Shaping a nanobody against a thioredoxin domain

A tryptophan in a helix marks this site on a thioredoxin domain-containing protein from the Closterium peracerosum-strigosum-littorale complex. The binder is a nanobody, numbered sequentially along its chain rather than by an antibody scheme. Every structure and binding effect here is computed, not measured.

Target: MPGVTNVTSKEQWAEILAGANDDGRTVIVNFTTQRCGASKMISPTFEGFSNKYTDLVFLQVDVDTVENVAEECSISATPTFQVFQGGVKVAELVGARKENLEAFIKRNN

Starting nanobody: DVQLQESGGGLVQAGGSLRLSCAASGSISSFVIMGWWRQAPGKEREFVARINLKGKVKLADSVKGRFTISIDSAENTLALQMNRLKPEDTAVYYCFAVGLQIYWGQGTQVTVSS

Computed backbone of the complex, before any changes:
Amino acid sequence: MPGVTNVTSKEQWAEILAGANDDGRTVIVNFTTQRCGASKMISPTFEGFSNKYTDLVFLQVDVDTVENVAEECSISATPTFQVFQGGVKVAELVGARKENLEAFIKRNN
Amino acid sequence: DVQLQESGGGLVQAGGSLRLSCAASGSISSFVIMGWWRQAPGKEREFVARINLKGKVKLADSVKGRFTISIDSAENTLALQMNRLKPEDTAVYYCFAVGLQIYWGQGTQVTVSS
């Protein structure tokens, strides 16, 4: 699967987590919004990393359209990145700096 | 805080049946996917079965035709009916549920004697 998967429903979210757990793959999620300049600026970088770190599952959740997921994940700022391993959140990064995002991906790979 | 508790495990003779149950804190209908994994001694965890809110079932090949997974809304439980049990089905069986993340139970032992 190339690139970033846009999650559009709680059902899709659950199926992806279950599938990634089946495969032993780490999931990284970009909680983003179209209303935030920083979120929009980092999105191409996130997609670039999805092509570089191909053993990870890269997801994007728009907090304005998939609100049940973002609300229950306690997302209060965008962009926020979360890592799931074994189906459980193991790490979180708030903010849009490229260097921080790649370091975050590397230490959670 | 999601809590999952398995029950119904035990010792059974080969060819026999057991029914496992998994109770969740809160409404079981709030989870999109629920299911079972198992772990035999010295082996990695193995997928057994899962069911989604629409009733779509996925079973491991090794249990197809023998195991049935279901949700009992009246009892607020997930069930696994295990028929024609074999010694190789011996394992700790773990319930799981998928919401914002995957939640795991503590496991129930199933031992199938020959």
């Amino acid at each position: 699967m190339p690139g970033v998967t846009n999650v559009t429903s709680k059902e899709q979210w659950a199926e992806i987590l279950a599938g990634a757990n089946d495969d032993g793959r780490t999931v990284i999620v970009n909680f983003t919004t179209q209303r935030c300049g920083a979120s929009k600026m980092i999105s191409p970088t996130f997609e670039g990393f999805s092509n570089k770190y191909t053993d990870l599952v890269f997801l994007q959740v728009d907090v304005d359209t998939v609100e049940n997921v973002a609300e229950e994940c306690s997302i209060s700022a965008t962009p926020t990145f979360q890592v799931f391993q074994g189906g459980v959140k193991v790490a979180e990064l708030v903010g849009a700096r490229k260097e921080n995002l790649e370091a975050f991906i590397k230490r959670n790979n | 805080d999601v809590q999952l508790q398995e029950s119904g495990g035990g010792l059974v003779q080969a060819g026999g049946s057991l029914r496992l149950s998994c109770a969740a804190s809160g409404s079981i209908s709030s989870f999109v996917i629920m299911g079972w994994w198992r772990q035999a001694p010295g082996k990695e965890r193995e997928f057994v079965a899962r069911i989604n809110l629409k009733g779509k079932v996925k079973l491991a090949d090794s249990v197809k035709g023998r195991f049935t997974i279901s949700i009992d809304s009246a009892e607020n439980t997930l069930a696994l009916q295990m028929n024609r049990l074999k010694p190789e089905d011996t394992a700790v069986y773990y319930c799981f549920a998928v919401g914002l993340q995957i939640y795991w139970g503590q496991g129930t032992q199933v031992t199938v004697s020959s």

The binder's CDR1 loop lies against target Lys10, Glu11, Ala14 and Glu15, while CDR3 hydrogen-bonds to target Trp13, Gly87 and Lys89. Each mutant is built on the running best and compared with it, and its substitutions carry forward only if it takes over. Substituted residues always belong to the binder.

What if Gly99 goes to Ile and Gln101 to Trp? The glycine backbone hydrogen-bonds to target Trp13; the glutamine rests on target Phe84 and Val88 and bonds to the Lys89 backbone.

Prediction: This mutant is a poorer predicted binder, with no reliable placement on the target. Either larger side chain might crowd CDR3.

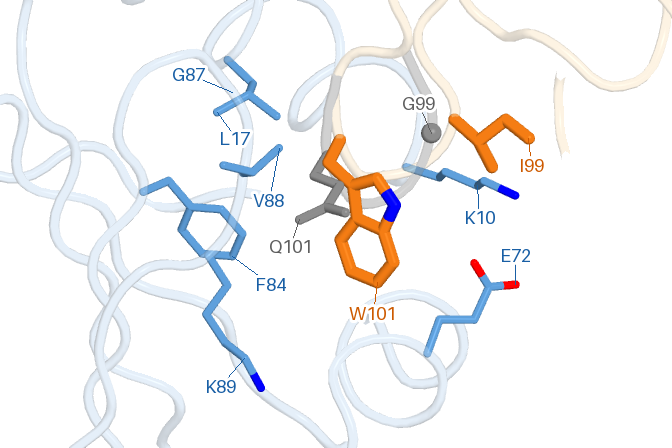
Gly99 to Ile and Gln101 to Trp, old side chains gray and new orange, with target residues including Phe84 and Val88 in blue. Throughout, dashed lines are the polar contacts of just the one model drawn; the text counts only contacts that most of the models share.

How about Gln101 to Asn with Ile102 to Leu? Beside the glutamine's contacts, the isoleucine lies against target Asn21 and Gly87, pairing backbones with the latter.

Prediction: The pair is predicted to bind worse, and its position is uncertain. Both substitutions conserve chemistry, so reach or branching may matter.

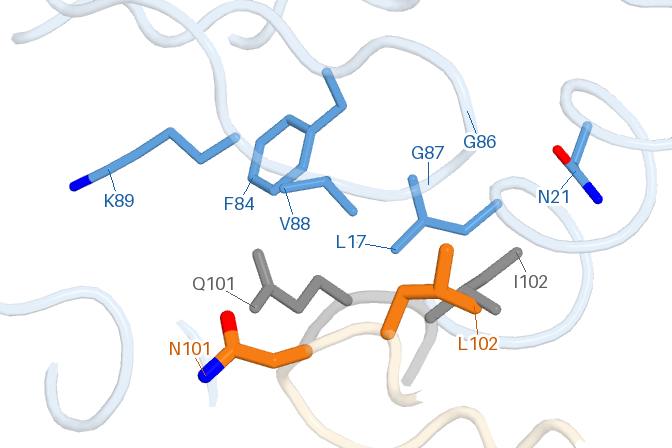
Gln101 to Asn and Ile102 to Leu, overlaid on the earlier pose, near target Asn21, Gly87 and Lys89.

What follows from Arg50 to Gln and Gly99 to Ser? The arginine forms a salt bridge with target Asp22, and the glycine bonds to target Trp13.

Prediction: A better predicted binder results and becomes the running best. Gln50 only grazes target Glu15, and Ser99 brushes target Lys10, Trp13 and Ala14. These contacts do not explain the gain, and neither substitution can be credited alone.

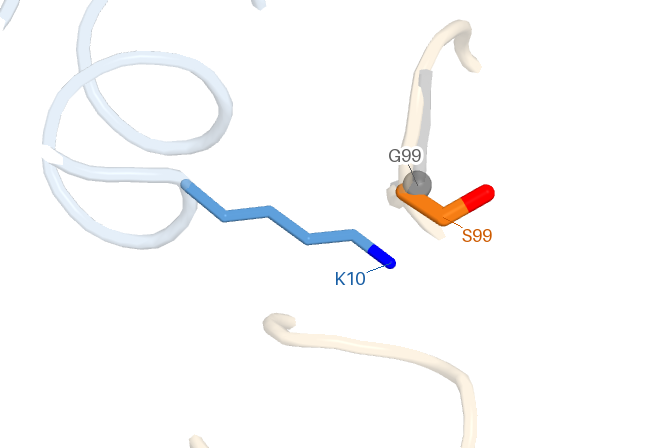
Gly99 to Ser beside target Lys10.

What about Ile28 to Val and Ile33 to Val? Ile28 has no lasting target contact, whereas Ile33 covers target Ala14 and Glu15.

Prediction: Predicted binding is far worse, with no dependable pose. Valine at 33 may be too short to cover the helix, though position 28 could contribute.

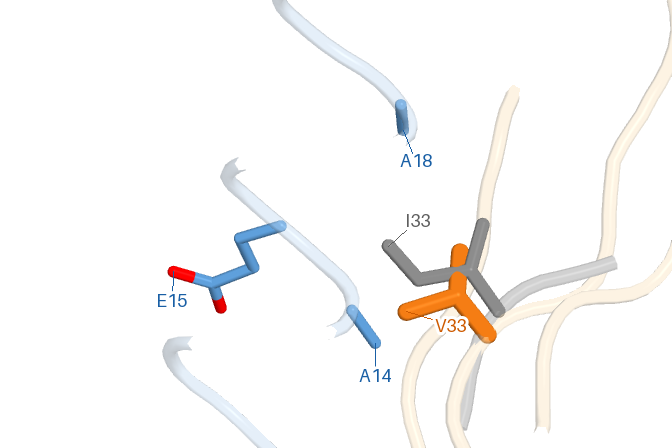
Ile33 to Val near target Ala14, Glu15 and Ala18.

What does Leu100 to Phe do? The leucine sits against target Glu72 and Cys73, its backbone bonded to Trp13.

Prediction: The mutant is predicted to bind better, and Phe100 joins the running best. Its partners are unchanged, so the contacts leave the gain unexplained; the ring may simply fit more snugly than leucine.

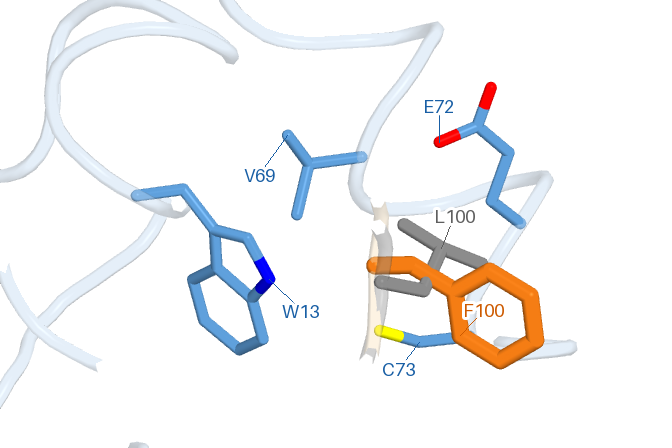
Leu100 to Phe among target Trp13, Val69, Glu72 and Cys73.

How does Ser30 to Leu fare? The serine just brushes target Lys10.

Prediction: It is a poorer predicted binder. Leucine also only brushes Lys10, and binder Arg45 loses a hydrogen bond to target Asn21. A greasy side chain left exposed may be the cost.

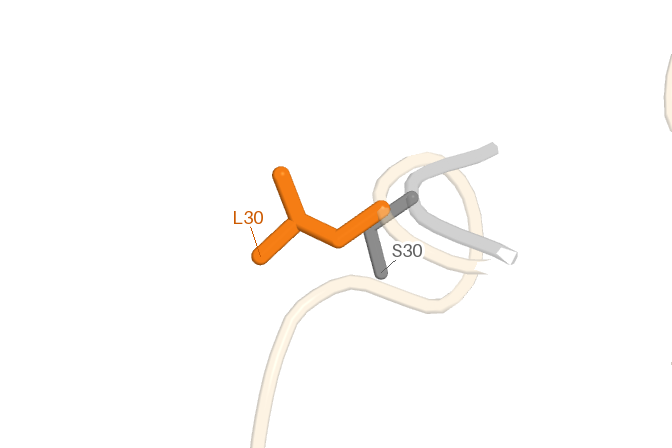
Ser30 to Leu, with no target residue near enough to draw.

What happens with Ile33 to Phe and Ser99 to Ala? The isoleucine covers target Ala14 and Glu15; the serine skims target Lys10, Trp13 and Ala14.

Prediction: Together they are predicted to bind worse. Phe33 meets target Ala14 and Ala18, and Ala99 keeps serine's light contacts. The binder's Ser30 backbone gains a bond to target Lys10, while its Arg45 bond disappears. Losing the serine hydroxyl may hurt, but that effect is not isolated.

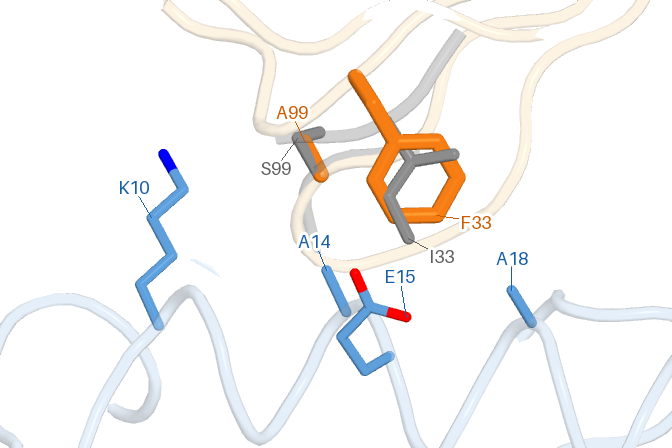
Ile33 to Phe and Ser99 to Ala near target Lys10, Ala14 and Ala18.

And Val32 to Ile with Lys58 to Phe? The valine nestles among target Lys10, Glu11 and Ala14; the lysine hardly reaches target Asp22.

Prediction: This is a far poorer predicted binder, without a settled pose. Position 32 may lack spare room, or the lysine's charge may have suited the acidic helix.

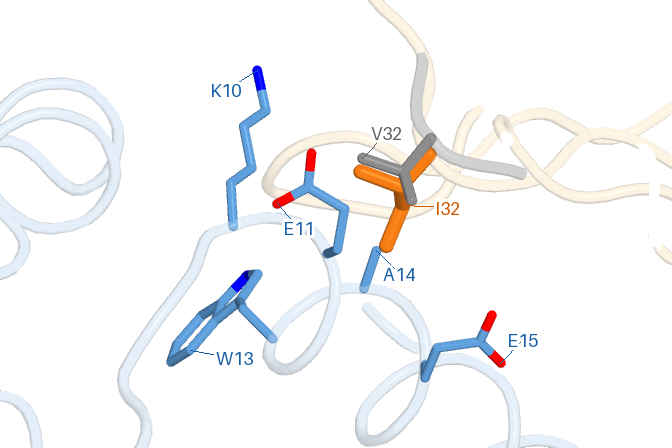
Val32 to Ile, overlaid on the earlier pose, near target Lys10, Glu11 and Ala14.

What if Ile33 goes to Val and Ser99 to Gly? The former covers target Ala14 and Glu15, and the latter lightly meets target Lys10, Trp13 and Ala14.

Prediction: The mutant is predicted to bind far worse and cannot be placed reliably. Val33 again comes under suspicion, although glycine could also loosen CDR3.

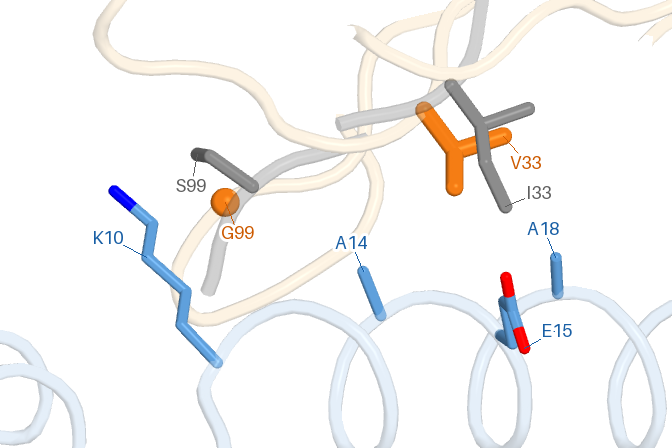
Ile33 to Val and Ser99 to Gly near target Lys10, Ala14 and Glu15.

What of Ser99 to Pro, replacing that same lightly touching serine?

Prediction: Proline makes a poorer predicted binder. It grazes only target Lys10, although binder Ser30 and Gln101 gain hydrogen bonds to target Lys10 and Lys89, respectively. Its ring may strain the loop, or the hydroxyl may be missed.

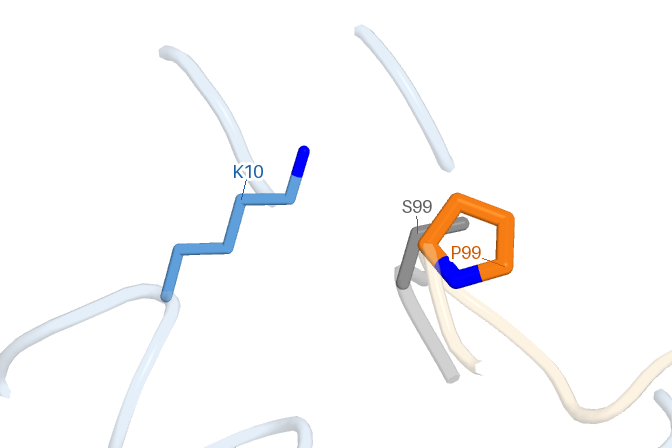
Ser99 to Pro beside target Lys10.

How do Val32 to Arg and Gln101 to Ser fare? The valine contacts target Lys10, Glu11 and Ala14; in the running best, the glutamine only skims target Leu17, Gly87 and Val88.

Prediction: They are predicted to bind far worse, leaving the pose unresolved. Arginine is plausibly too long for the valine's niche, though Ser101 may share the blame.

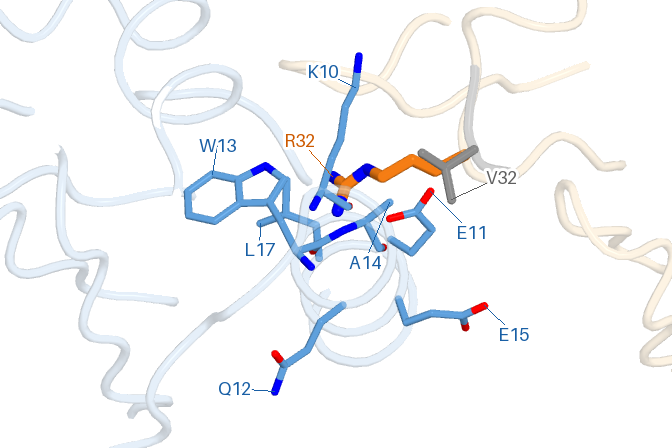
Val32 to Arg, overlaid on the earlier pose, near target Lys10, Glu11 and Ala14.

What comes of Phe100 to Tyr and Ile102 to Gln? The phenylalanine engages target Trp13, Glu72 and Cys73, and the isoleucine target Asn21 and Gly87.

Prediction: The result is a much poorer predicted binder with no trustworthy pose. Both substitutions add polar groups that may be costly to bury.

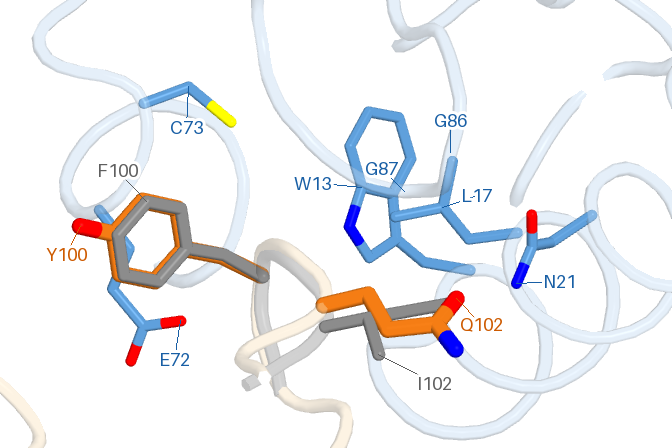
Phe100 to Tyr and Ile102 to Gln near target Trp13, Asn21, Cys73 and Gly87.

What does Ile33 to Tyr do where isoleucine covers target Ala14 and Glu15?

Prediction: It is predicted to bind far worse, and no clear pose emerges. Phenylalanine kept its place here, so the hydroxyl is a likelier problem than the ring.

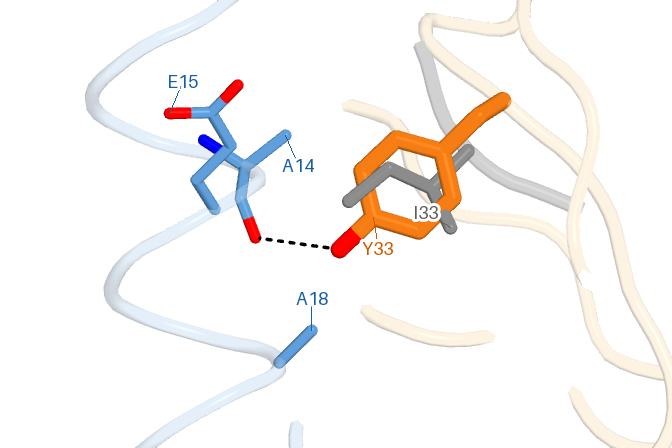
Ile33 to Tyr near target Ala14, Glu15 and Ala18.

How about Ser99 to Arg with Ile102 to Pro? The serine skims the target's Trp13 helix; the isoleucine touches target Asn21 and pairs backbones with Gly87.

Prediction: Modelled binding is far worse, and the placement is doubtful. Proline lacks the amide hydrogen that pairing may need, and arginine could crowd the helix.

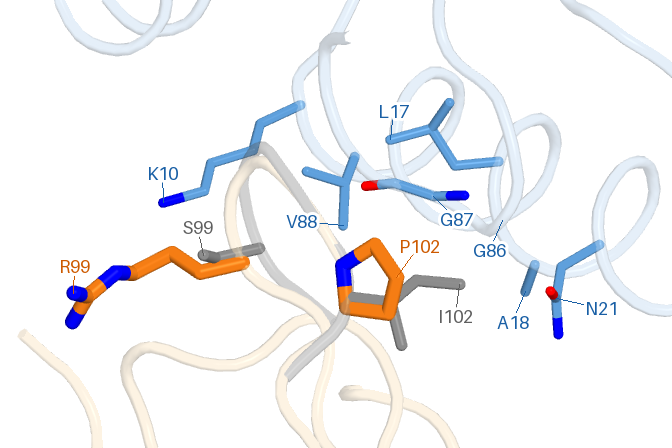
Ser99 to Arg and Ile102 to Pro, overlaid on the earlier pose, near target Lys10, Asn21 and Gly87.

And Ile102 to Arg alone, at that contact with target Asn21 and Gly87?

Prediction: Arginine gives a far poorer predicted binder, lacking a convincing pose. This spot probably suits a compact hydrocarbon over a long, charged chain.

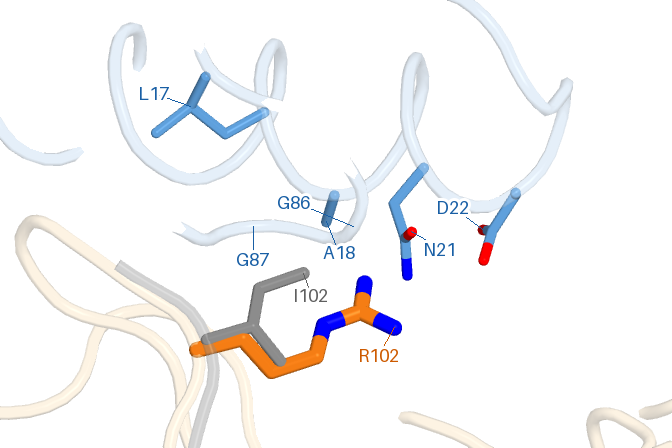
Ile102 to Arg near target Leu17, Asn21 and Gly87.

What follows from Val32 to Thr and Asn52 to Tyr? The valine contacts target Lys10, Glu11 and Ala14, while the asparagine grazes target Glu15.

Prediction: The mutant is predicted to bind worse. Tyr52 leans on target Glu15 and hydrogen-bonds to it, but Thr32 keeps only Glu11 and Ala14. Polarity at 32 may cost more than tyrosine adds.

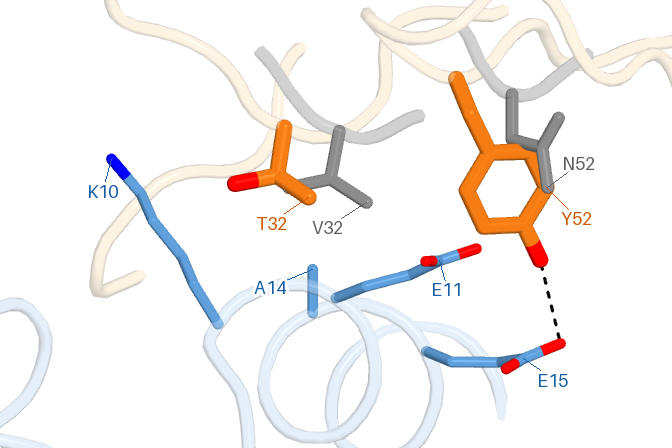
Val32 to Thr and Asn52 to Tyr near target Lys10, Glu11, Ala14 and Glu15.

What happens with Ile33 to Phe and Phe100 to Val? Ile33 covers target Ala14 and Glu15; Phe100 rests on target Glu72 and Cys73 and bonds to Trp13.

Prediction: This better predicted binder becomes the running best. Phe33 adds target Ala18, and Val100 keeps the old contacts while packing against target Trp13 and Val69. Binder Ser30 bonds to target Lys10, Gln101 bonds to target Lys89, and Ile102 reaches target Leu17, though the binder's Arg45 bond is lost. The smaller valine may let CDR3 settle closer, but neither substitution is tested alone.

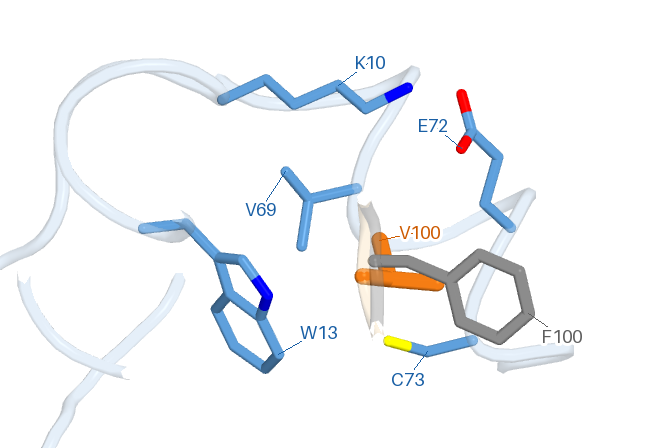
Phe100 to Val among target Trp13, Val69, Glu72 and Cys73.

That mutant is the best overall and is predicted to bind far better than the start. It carries Arg50 to Gln, Gly99 to Ser, Ile33 to Phe and Leu100 to Val.

Final nanobody: DVQLQESGGGLVQAGGSLRLSCAASGSISSFVFMGWWRQAPGKEREFVAQINLKGKVKLADSVKGRFTISIDSAENTLALQMNRLKPEDTAVYYCFAVSVQIYWGQGTQVTVSS

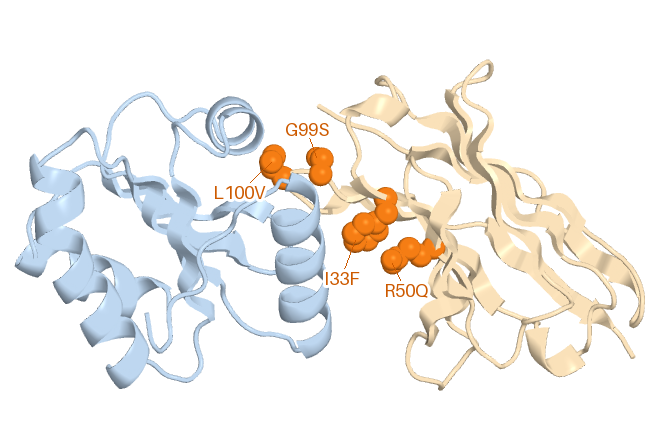
The final complex, target pale blue and binder pale orange, with side chains that differ from the start as orange spheres.

The predictions favor nonpolar side chains of the right shape, secured by backbone hydrogen bonds. Along the target's Trp13 helix, that means binder Val32 and Val98 against Ala14, Ile or Phe at 33, and framework Trp37 against target Asp22. Position 100 wants a hydrophobic residue near target Trp13 and Cys73, with Val best when accompanied by Phe33. Binder Gln101 and Ile102 hold the target backbone at Lys89 and Gly87, and serine suits positions 30 and 99.

Single substitutions argue against Leu30, Tyr33, Pro99 and Arg102 in the binder. Paired ones suggest, less firmly, avoiding valine at 33 and leaving Val32 and Gln101 unchanged.